# Designing a minibinder for a DsbD N-terminal domain

The surface this binder covers combines a flat stretch of strands, rich in leucine, glycine and proline, with neighbouring loops and the start of the target chain. It belongs to a Larkinella protein containing the N-terminal domain of the thiol:disulfide interchange protein DsbD.

Target sequence: MNPFTIRRLCRNSGAILLFVSTVACAQEAADITKWNVRLSKPTAKPGEVVDIIFSATINDTWKLYSSDFASDIGPLPTEFNFDKATSYALVGSVQAIHPKKTVDPAWDQPYTYFAKKAEFRQRVKVLTTGYQVKGTIKGLLCSSKNGLCIPFSEPFSVQ

Starting binder, 65 residues: QEEYTMSLEEAKSILEKYPSYKEFRDAFLDVEFSENVTKAIGALAGIVGLKKAYEMLKEFVEENQ

The predicted pose of the binder on its target:
């Protein structure tokens, strides 16, 4: 009895365009979301506070968990990891911007998520000129069509 | 119709390399597993959650020792 088996959802029948490729039959996180990371202000002086703006587009029928709920029983919050640096300091935690809220009876916990578009913001205090903020966004993309969840790890660098 | 499946040997290897939920979760999110394993875990995690999927992985290995 193997609970770790699912059917692949390839469109082809052999030929397809396997081509498009056997790889394309495998749904990749990069095919489901596109991230854009930018500063709210193009140049900031030491002592100033700016936002890092994380934007994502999300393919139809997929959702991205938000970051503003505390549960790992079912839904897993999207994680923002910032590389250590001395050129800036984090101010507070990542803020999710207008996520949708729902309760899934199967997990007995409320959670928040995004469909179509997501936005998160992190305030940082600039400490030196030439600062650079690097890190990684990690989480799950889940299909509302078939329940499949795909992990993603998205590196970012903004300056 | 093809299937994504994780063999017992793959399951054992994963638990040996990642003996805690935190290590397993971090490896899964960093996409350190093969496509078959990743999708098999992801499908189960979409139904029961990633932590429960990890517990079921441990049970699968224990029941088939």
């Amino acid at each position: 009895m193997n609970p770790f088996t699912i059917r692949r959802l390839c469109r082809n029948s052999g030929a397809i365009l396997l081509f498009v490729s056997t790889v394309a039959c495998a749904q990749e996180a990069a095919d489901i979301t596109k991230w854009n990371v930018r500063l709210s202000k193009p140049t900031a002086k030491p002592g100033e506070v700016v936002d890092i703006i994380f934007s994502a587009t999300i393919n139809d029928t997929w959702k991205l968990y938000s970051s503003d709920f505390a549960s790992d029983i079912g839904p897993l919050p999207t994680e923002f990891n910032f590389d250590k640096a001395t050129s800036y300091a984090l101010v507070g935690s990542v803020q999710a911007i207008h996520p949708k809220k729902t309760v899934d009876p199967a997990w007995d916990q409320p959670y928040t998520y995004f469909a179509k578009k997501a936005e998160f913001r992190q305030r940082v205090k600039v400490l030196t000129t030439g600062y650079q903020v690097k890190g990684t966004i990690k989480g799950l993309l889940c299909s509302s069509k078939n329940g499949l969840c795909i992990p993603f790890s998205e590196p970012f660098s903004v300056q | 119709q093809e299937e994504y499946t994780m063999s017992l040997e793959e399951a054992k290897s994963i638990l040996e390399k990642y003996p805690s939920y935190k290590e397993f979760r971090d490896a899964f999110l960093d996409v350190e597993f093969s496509e078959n394993v990743t999708k098999a875990i992801g499908a189960l995690a979409g139904i029961v959650g990633l932590k429960k999927a990890y517990e079921m992985l441990k049970e699968f290995v224990e029941e088939n020792q």

Every structure here, and every verdict on whether binding improves, worsens or holds, comes from computation rather than measurement.

The binder has a short strand and four helices. At the outset, its strand pairs with the target around Ile6, helix 2 lies against target Leu76, Lys138, Leu140 and Pro151, and helix 3 makes a backbone hydrogen bond to target Cys149. Each candidate carries mutations in the binder and is compared with the parent, the best design so far.

## A40H/L44N

What happens when two nonpolar residues of helix 3 become polar?

Result: Predicted affinity falls sharply. In the parent, Ala40 and Leu44 both rest against target Phe4, whereas the candidate cannot be placed reliably. Polar groups may be costly to bury beside that ring, though either mutation could be responsible.

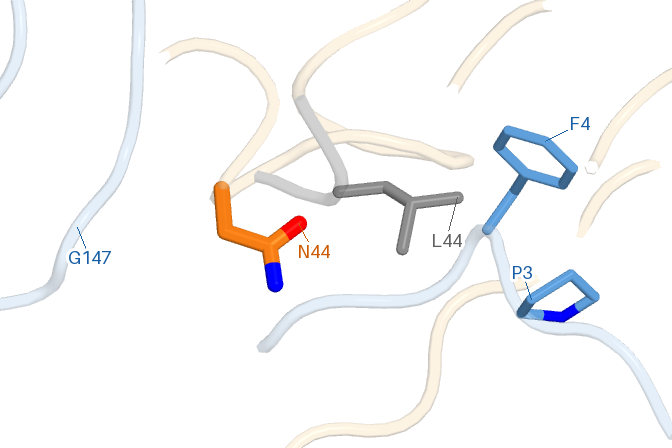
L44N, overlaid on the parent's pose near target Pro3, Phe4 and Gly147, with the old side chain gray, the new one orange and target residues blue. The close-ups each come from a single predicted structure, whose polar contacts are dashed; the text counts only contacts that most of the models share.

## D30Q

How does a neutral amide compare with an acid in helix 2?

Result: D30Q is expected to hurt. Asp30 forms a salt bridge with target Lys138, while glutamine only grazes Lys138 and Ser153. Binder Tyr21 gains a hydrogen bond to the backbone of target Asp72, apparently too little to replace the charge pair. The parent stays.

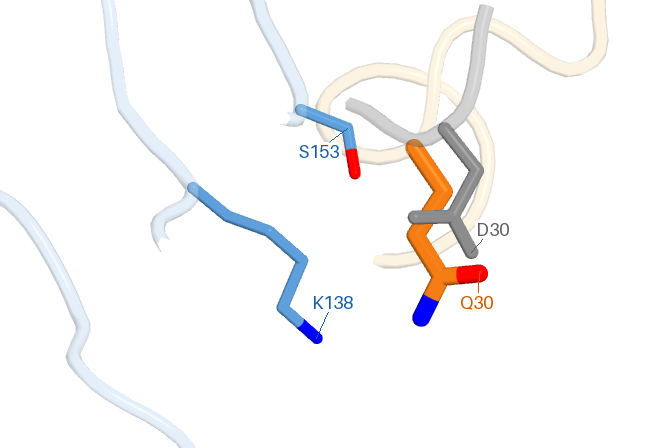
D30Q beside target Lys138 and Ser153.

## V48A/L50Y

What if a side chain shrinks in helix 3 while another grows in helix 4?

Result: The pair is predicted to be very harmful. The parent's Val48 brushes target Trp107, and its Leu50 brushes target Gly74 and Leu76. With no dependable pose for the candidate, these light contacts do not explain so large a loss.

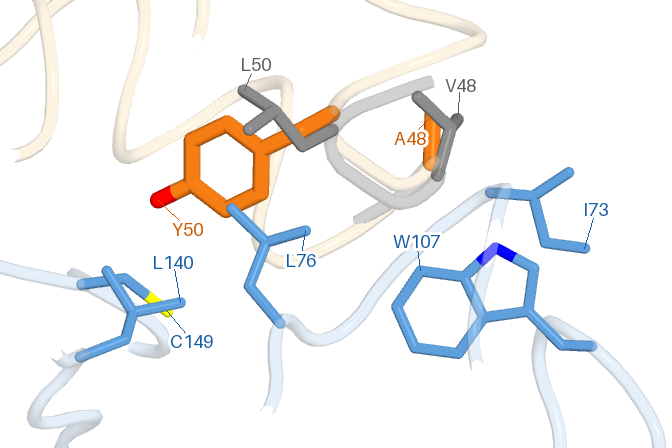
V48A/L50Y among target Ile73, Leu76, Trp107, Leu140 and Cys149.

## F28L

Can leucine stand in for an aromatic ring in helix 2?

Result: Predicted affinity drops steeply. Phe28 lies against target Leu140 and Pro151, but leucine keeps only Pro151. Binder Val31 also loses Pro151, and binder Glu2 and Tyr4 stop packing against target Arg8, although new contacts appear with target Asn2, Pro3 and Ile73. Leucine's shorter, branched shape may fit this spot poorly.

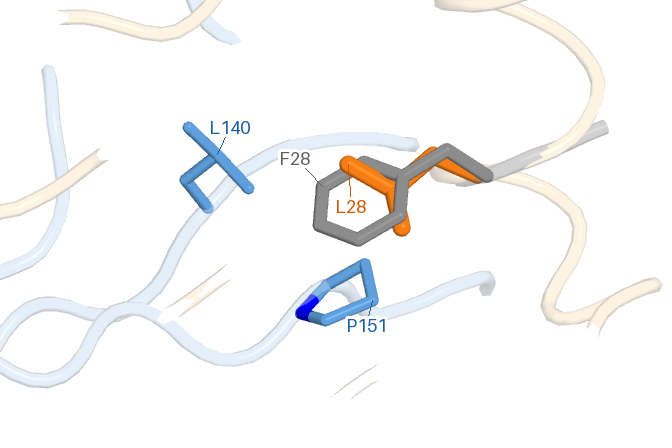
F28L next to target Leu140 and Pro151.

## D30E/K39R

What comes of two swaps that preserve charge, in helices 2 and 3?

Result: Together they are expected to hurt. Glu30 retains the salt bridge to target Lys138. Lys39 lies along target Leu148 and Ile150, whereas arginine gives up Leu148 and hydrogen-bonds to the backbone of target Gln27. The lost packing or the longer acid could be the cost; preserving charge is not enough here.

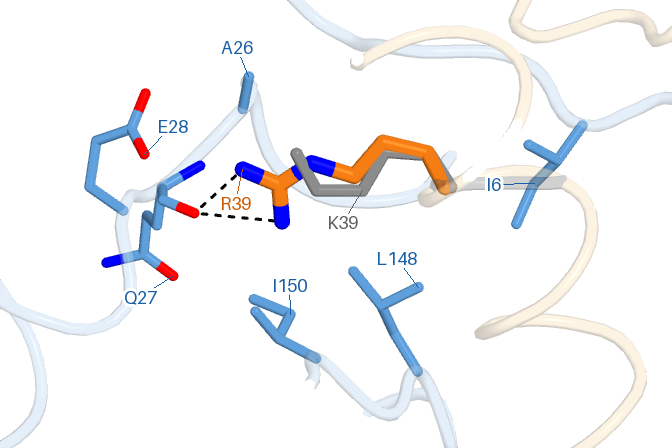
K39R near target Gln27, Leu148 and Ile150.

## Q1N/L50F

How does the binder respond to a shorter first residue and a ring in helix 4?

Result: These mutations are predicted to be harmless, with no clear gain. Position 1 loses its faint contact with target Arg7 and Arg8. Phe50 settles against target Leu76 and makes a backbone hydrogen bond to target Gly74, but binder Leu29 loses target Lys138 and Leu140. Gains and losses may cancel, and the parent is kept.

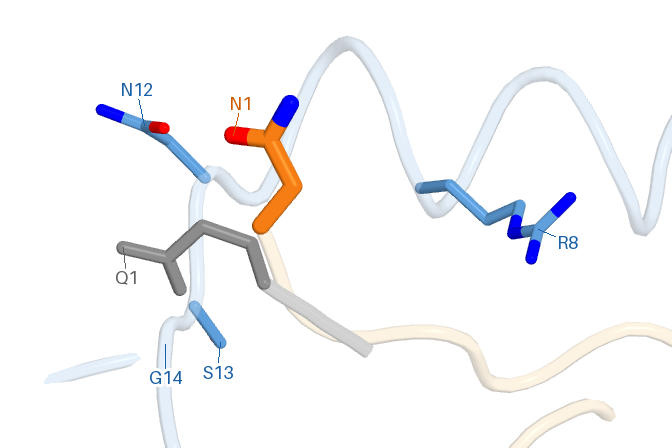
Q1N, with the old binder overlaid on the new pose, near target Arg8, Asn12, Ser13 and Gly14.

## V48I

What does one extra carbon do at the end of helix 3?

Result: Predicted affinity is essentially unchanged. Where valine only skims target Trp107, Ile48 has a hydrogen bond to it through the binder backbone. That bond brings no evident advantage, so the mutation is not carried forward.

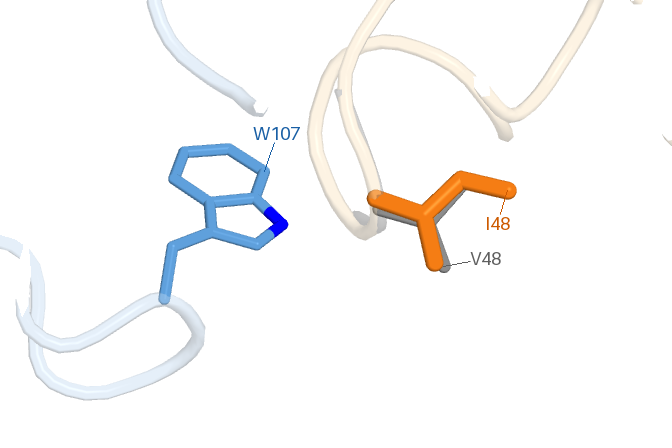
V48I beside target Trp107.

## S34P

What follows from placing proline in the loop before helix 3?

Result: S34P is expected to help, and this candidate becomes the parent. Neither serine nor proline holds a lasting contact with the target, but the pose shifts. Binder Asp30 gains a hydrogen bond to target Ser153, and binder Glu35 and Thr38 reach target Val20 and Cys25, respectively. The binder's strand loses contacts with target Thr5 and Ile6. Proline restricts the backbone, so it may act by shaping the loop.

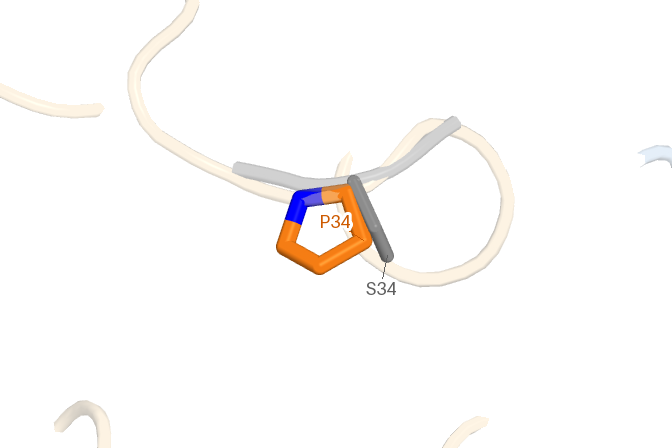
S34P, with the old binder overlaid on the new pose and no target residue close enough to draw.

## F28M/K52G

What about methionine in helix 2, together with glycine in helix 4?

Result: Predicted affinity rises, and both mutations are carried forward. Met28 keeps target Pro151 but loses Leu140. Gly52 lightly touches target Ile73 and Trp107, where lysine had no stable contact. The pose moves again, bringing binder Arg25 onto target Leu76 and binder Lys51 onto target Ile73, while the recent Ser153 and Val20 contacts disappear.

Since Leu28 also lacks the Leu140 contact, that loss alone probably does not explain the F28L outcome. Flexible methionine may fit better, or Gly52 may supply the benefit.

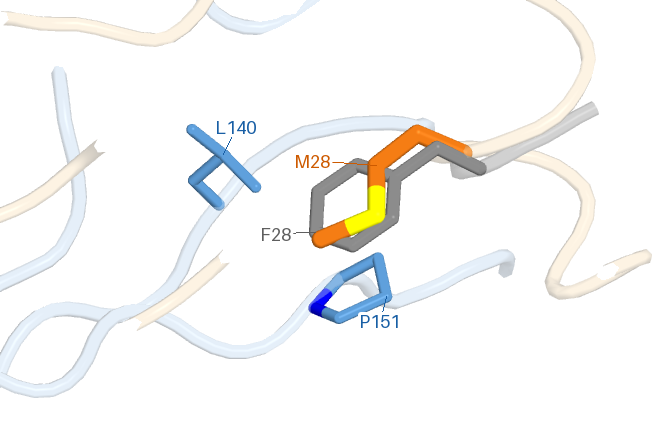
F28M next to target Leu140 and Pro151.

## L8F/L29F

How do phenylalanines compare with leucines in helices 1 and 2?

Result: This pair is expected to hurt badly. The parent's Leu8 only grazes target Met1 and Asn2, but its Leu29 nestles among target Leu76, Lys138, Gly139 and Leu140. No trustworthy pose emerges for the candidate. A ring may crowd that hollow, although Phe8 could also disturb the binder's fold.

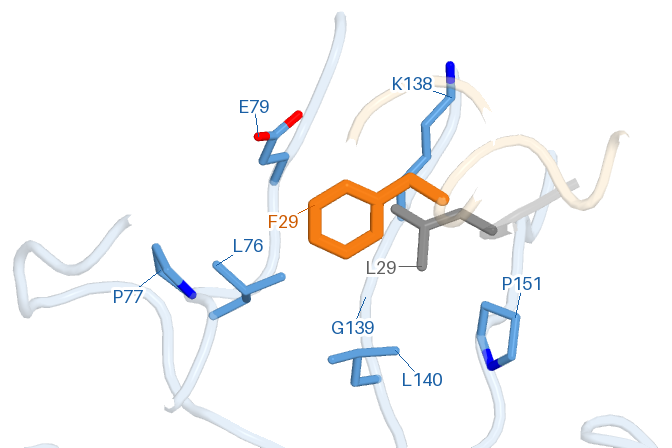
L29F among target Leu76, Lys138, Gly139 and Leu140.

## M28K/L57A

What is the effect of a positive charge in helix 2 and a smaller side chain in helix 4?

Result: A large fall in affinity is predicted, and the model cannot settle on a pose. In the parent, Met28 covers target Pro151, while Leu57 just reaches target Phe4. Lysine would put a charge beside nonpolar proline, and alanine might leave a gap within the binder. Either could contribute.

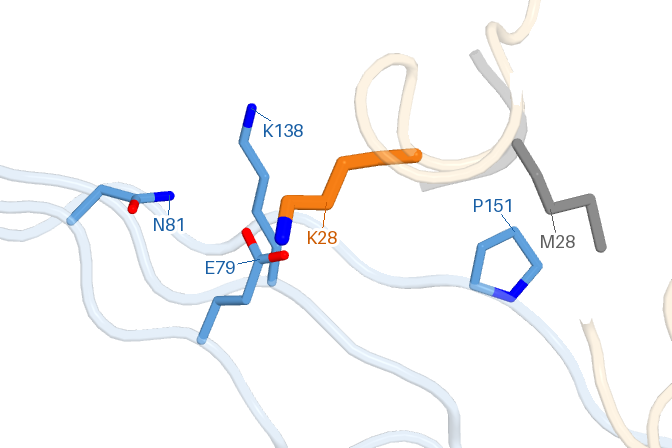
M28K, overlaid on the parent's pose, near target Lys138 and Pro151.

## G49E/K51L

What if the turn into helix 4 gains an acid and a nearby lysine becomes leucine?

Result: The combination is predicted to be severely harmful. The parent's Gly49 sits close to target Ile73, Gly74 and Trp107, and its Lys51 leans on Ile73. The candidate's placement is uncertain. Glutamate may lack room or strain the turn, but its effect cannot be separated from that of Leu51.

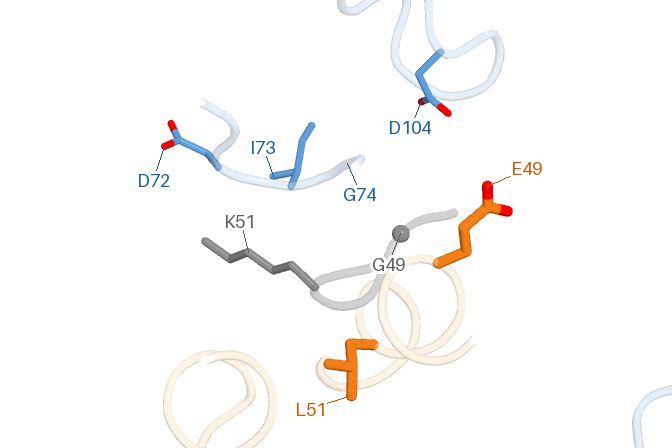
G49E/K51L, overlaid on the parent's pose, near target Asp72, Ile73, Gly74 and Asp104.

## L29I/N64S

How does leucine's isomer fare in helix 2, with serine near the binder's C-terminus?

Result: Predicted affinity falls a long way, leaving no credible pose. The parent has Leu29 in the hollow by target Leu76 and Leu140, and Asn64 hydrogen-bonded to target Asn2. Isoleucine branches nearer the backbone, which may suit both helix and hollow less well. Serine may also fail to reach Asn2.

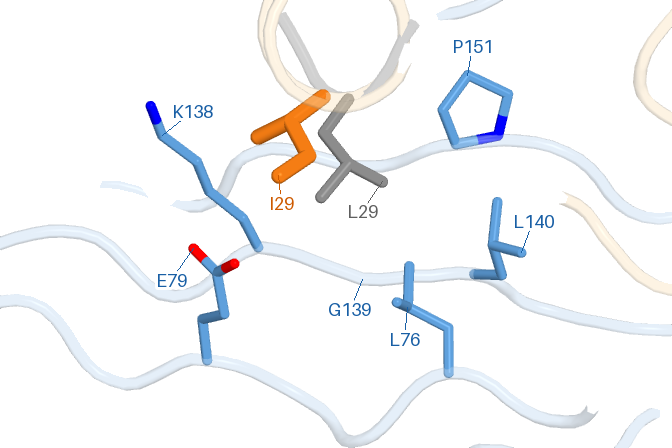
L29I, overlaid on the parent's pose, among target Leu76, Lys138, Gly139 and Leu140.

## V31G/V48I

What does isoleucine at position 48 do alongside glycine in the loop after helix 2?

Result: The pair is expected to help, giving a new parent. Gly31 surrenders valine's contact with target Pro151. Ile48 packs against target Trp107 and hydrogen-bonds to it through the backbone, as Val48 already does in the outgoing parent. These contacts do not explain the gain. Glycine may relax the loop, but the earlier neutral V48I result comes from a different parent and cannot assign the credit.

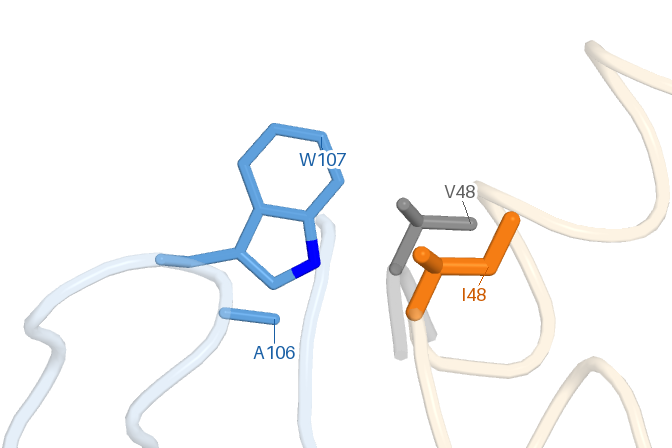
V48I beside target Ala106 and Trp107.

## K39N

What happens when a lysine in helix 3 becomes short and neutral?

Result: K39N is predicted to be harmless, without improving on the parent, which stays. Lysine lies against target Leu148, while asparagine scarcely reaches it. Neither that packing nor the positive charge appears essential in this design.

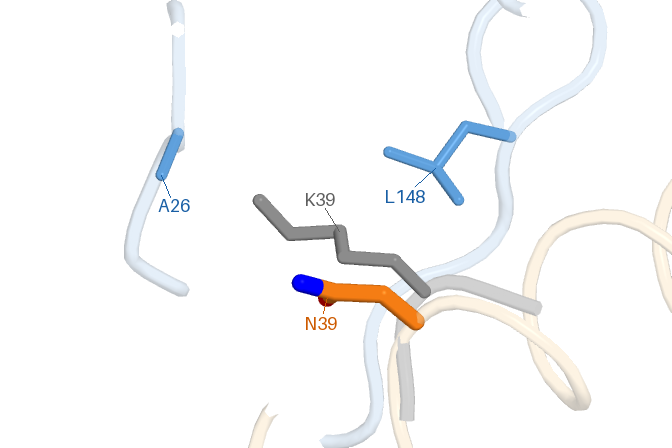
K39N near target Ala26 and Leu148.

## E35I/M56E

What if helix 3 loses an acid and helix 4 gains one?

Result: Predicted affinity holds about level, so the parent is retained. Glu35 skims target Ala26, whereas isoleucine meets target Ser21 and Cys25 in a shifted pose. Position 56 has no persistent target contact with either side chain. The added packing yields no net benefit in this pair.

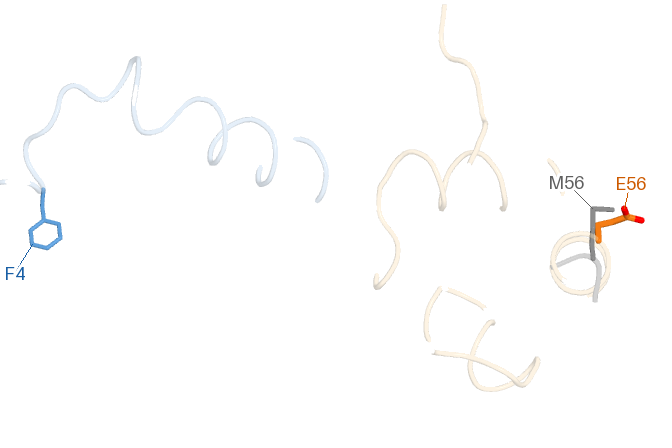
M56E near target Phe4.

## E9D/M28G

What comes of shortening an acid in helix 1 and removing a side chain in helix 2?

Result: These mutations are expected to hurt greatly, and no reliable complex is modelled. The parent's Glu9 has no regular target contact, while its Met28 rests on target Pro151. Glycine is the likelier cause, since it removes that packing and tends to destabilize helices, but it is not tested alone.

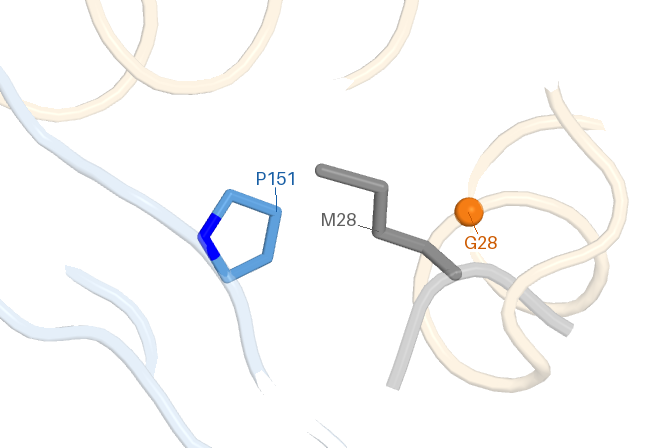
M28G beside target Pro151.

## G46S/I48P

How does the end of helix 3 respond to serine and proline?

Result: Predicted affinity falls. Gly46 only brushes target Gly147 and Cys149, whereas serine hydrogen-bonds to the Gly147 backbone and packs against Gly147 and Leu148. Pro48 keeps the backbone bond to target Trp107 but loses isoleucine's packing there. That loss, or distortion of the helix, may outweigh the new contacts, and the parent stays.

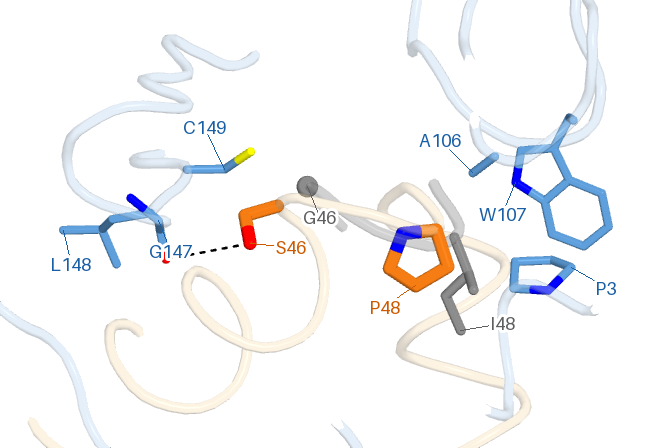
G46S/I48P near target Trp107, Gly147, Leu148 and Cys149.

## E9Y/L29N

What about tyrosine in helix 1 and asparagine in helix 2?

Result: The pair is predicted to be highly harmful, with no convincing pose. The parent's Glu9 makes no sustained target contact, but its Leu29 fills the hollow between target Leu76 and Leu140. Asparagine is similar in size yet polar, so burying it is probably costly. Tyr9 may contribute too.

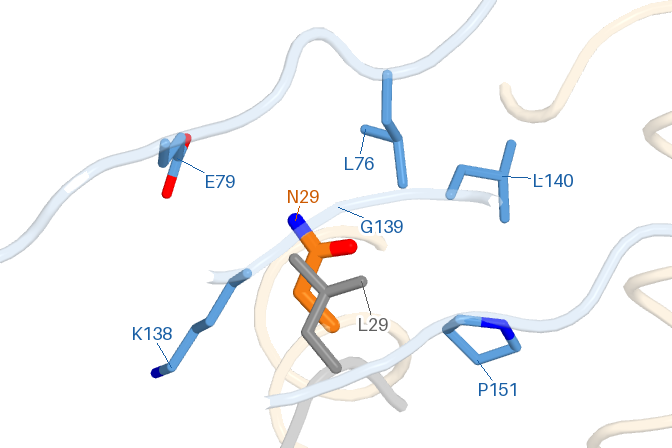
L29N, with target Leu76, Lys138, Gly139 and Leu140 around it.

## The resulting design

The best design combines S34P, F28M/K52G and V31G/V48I. Its predicted binding is far better than that of the starting binder, and its interface is modelled with confidence.

Final sequence: QEEYTMSLEEAKSILEKYPSYKEFRDAMLDGEFPENVTKAIGALAGIIGLKGAYEMLKEFVEENQ

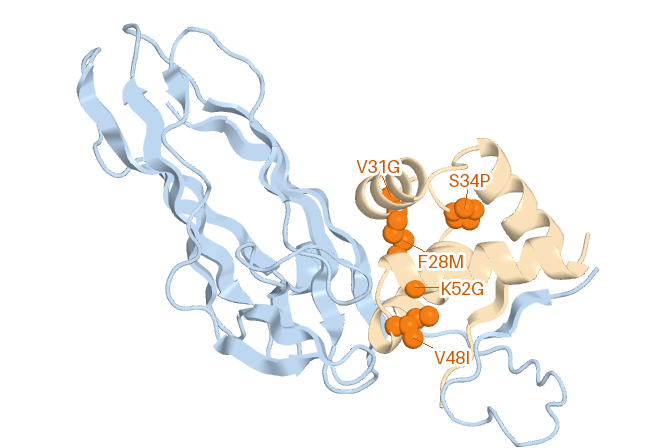
The final complex, with the target pale blue, the binder pale orange and side chains that differ from the start as orange spheres.

## What this target wants from a binder

The predictions favor a nonpolar centre on helix 2, with binder Leu29 among target Leu76, Lys138, Gly139 and Leu140, and binder Met28 on target Pro151. Every candidate replacing Leu29 fares far worse, though each carries a second mutation. Beside this centre, they favor Asp30, whose charge pairs with target Lys138.

Around it, binder Arg25 and Lys51 lie against target Leu76 and Ile73, and binder Thr38 and Leu44 against target Pro151 and Ile6. Binder Gly42 bonds to the backbone of target Cys149, and nonpolar Ile48 meets target Trp107. Binder Asp26 remains near the like charge of target Glu79, a possible weakness that is untested.

Positions with little direct contact matter too: the predictions favor Pro34 and, as parts of pairs, Gly31 and Gly52. Positions 35, 39 and 56 appear more tolerant. The predictions argue against leucine at 28 and glutamine at 30. Less certainly, because the mutations come in pairs, they also argue against lysine or glycine at 28, polar residues at 40 and 44, proline at 48, and changing Gly49 and Lys51 together.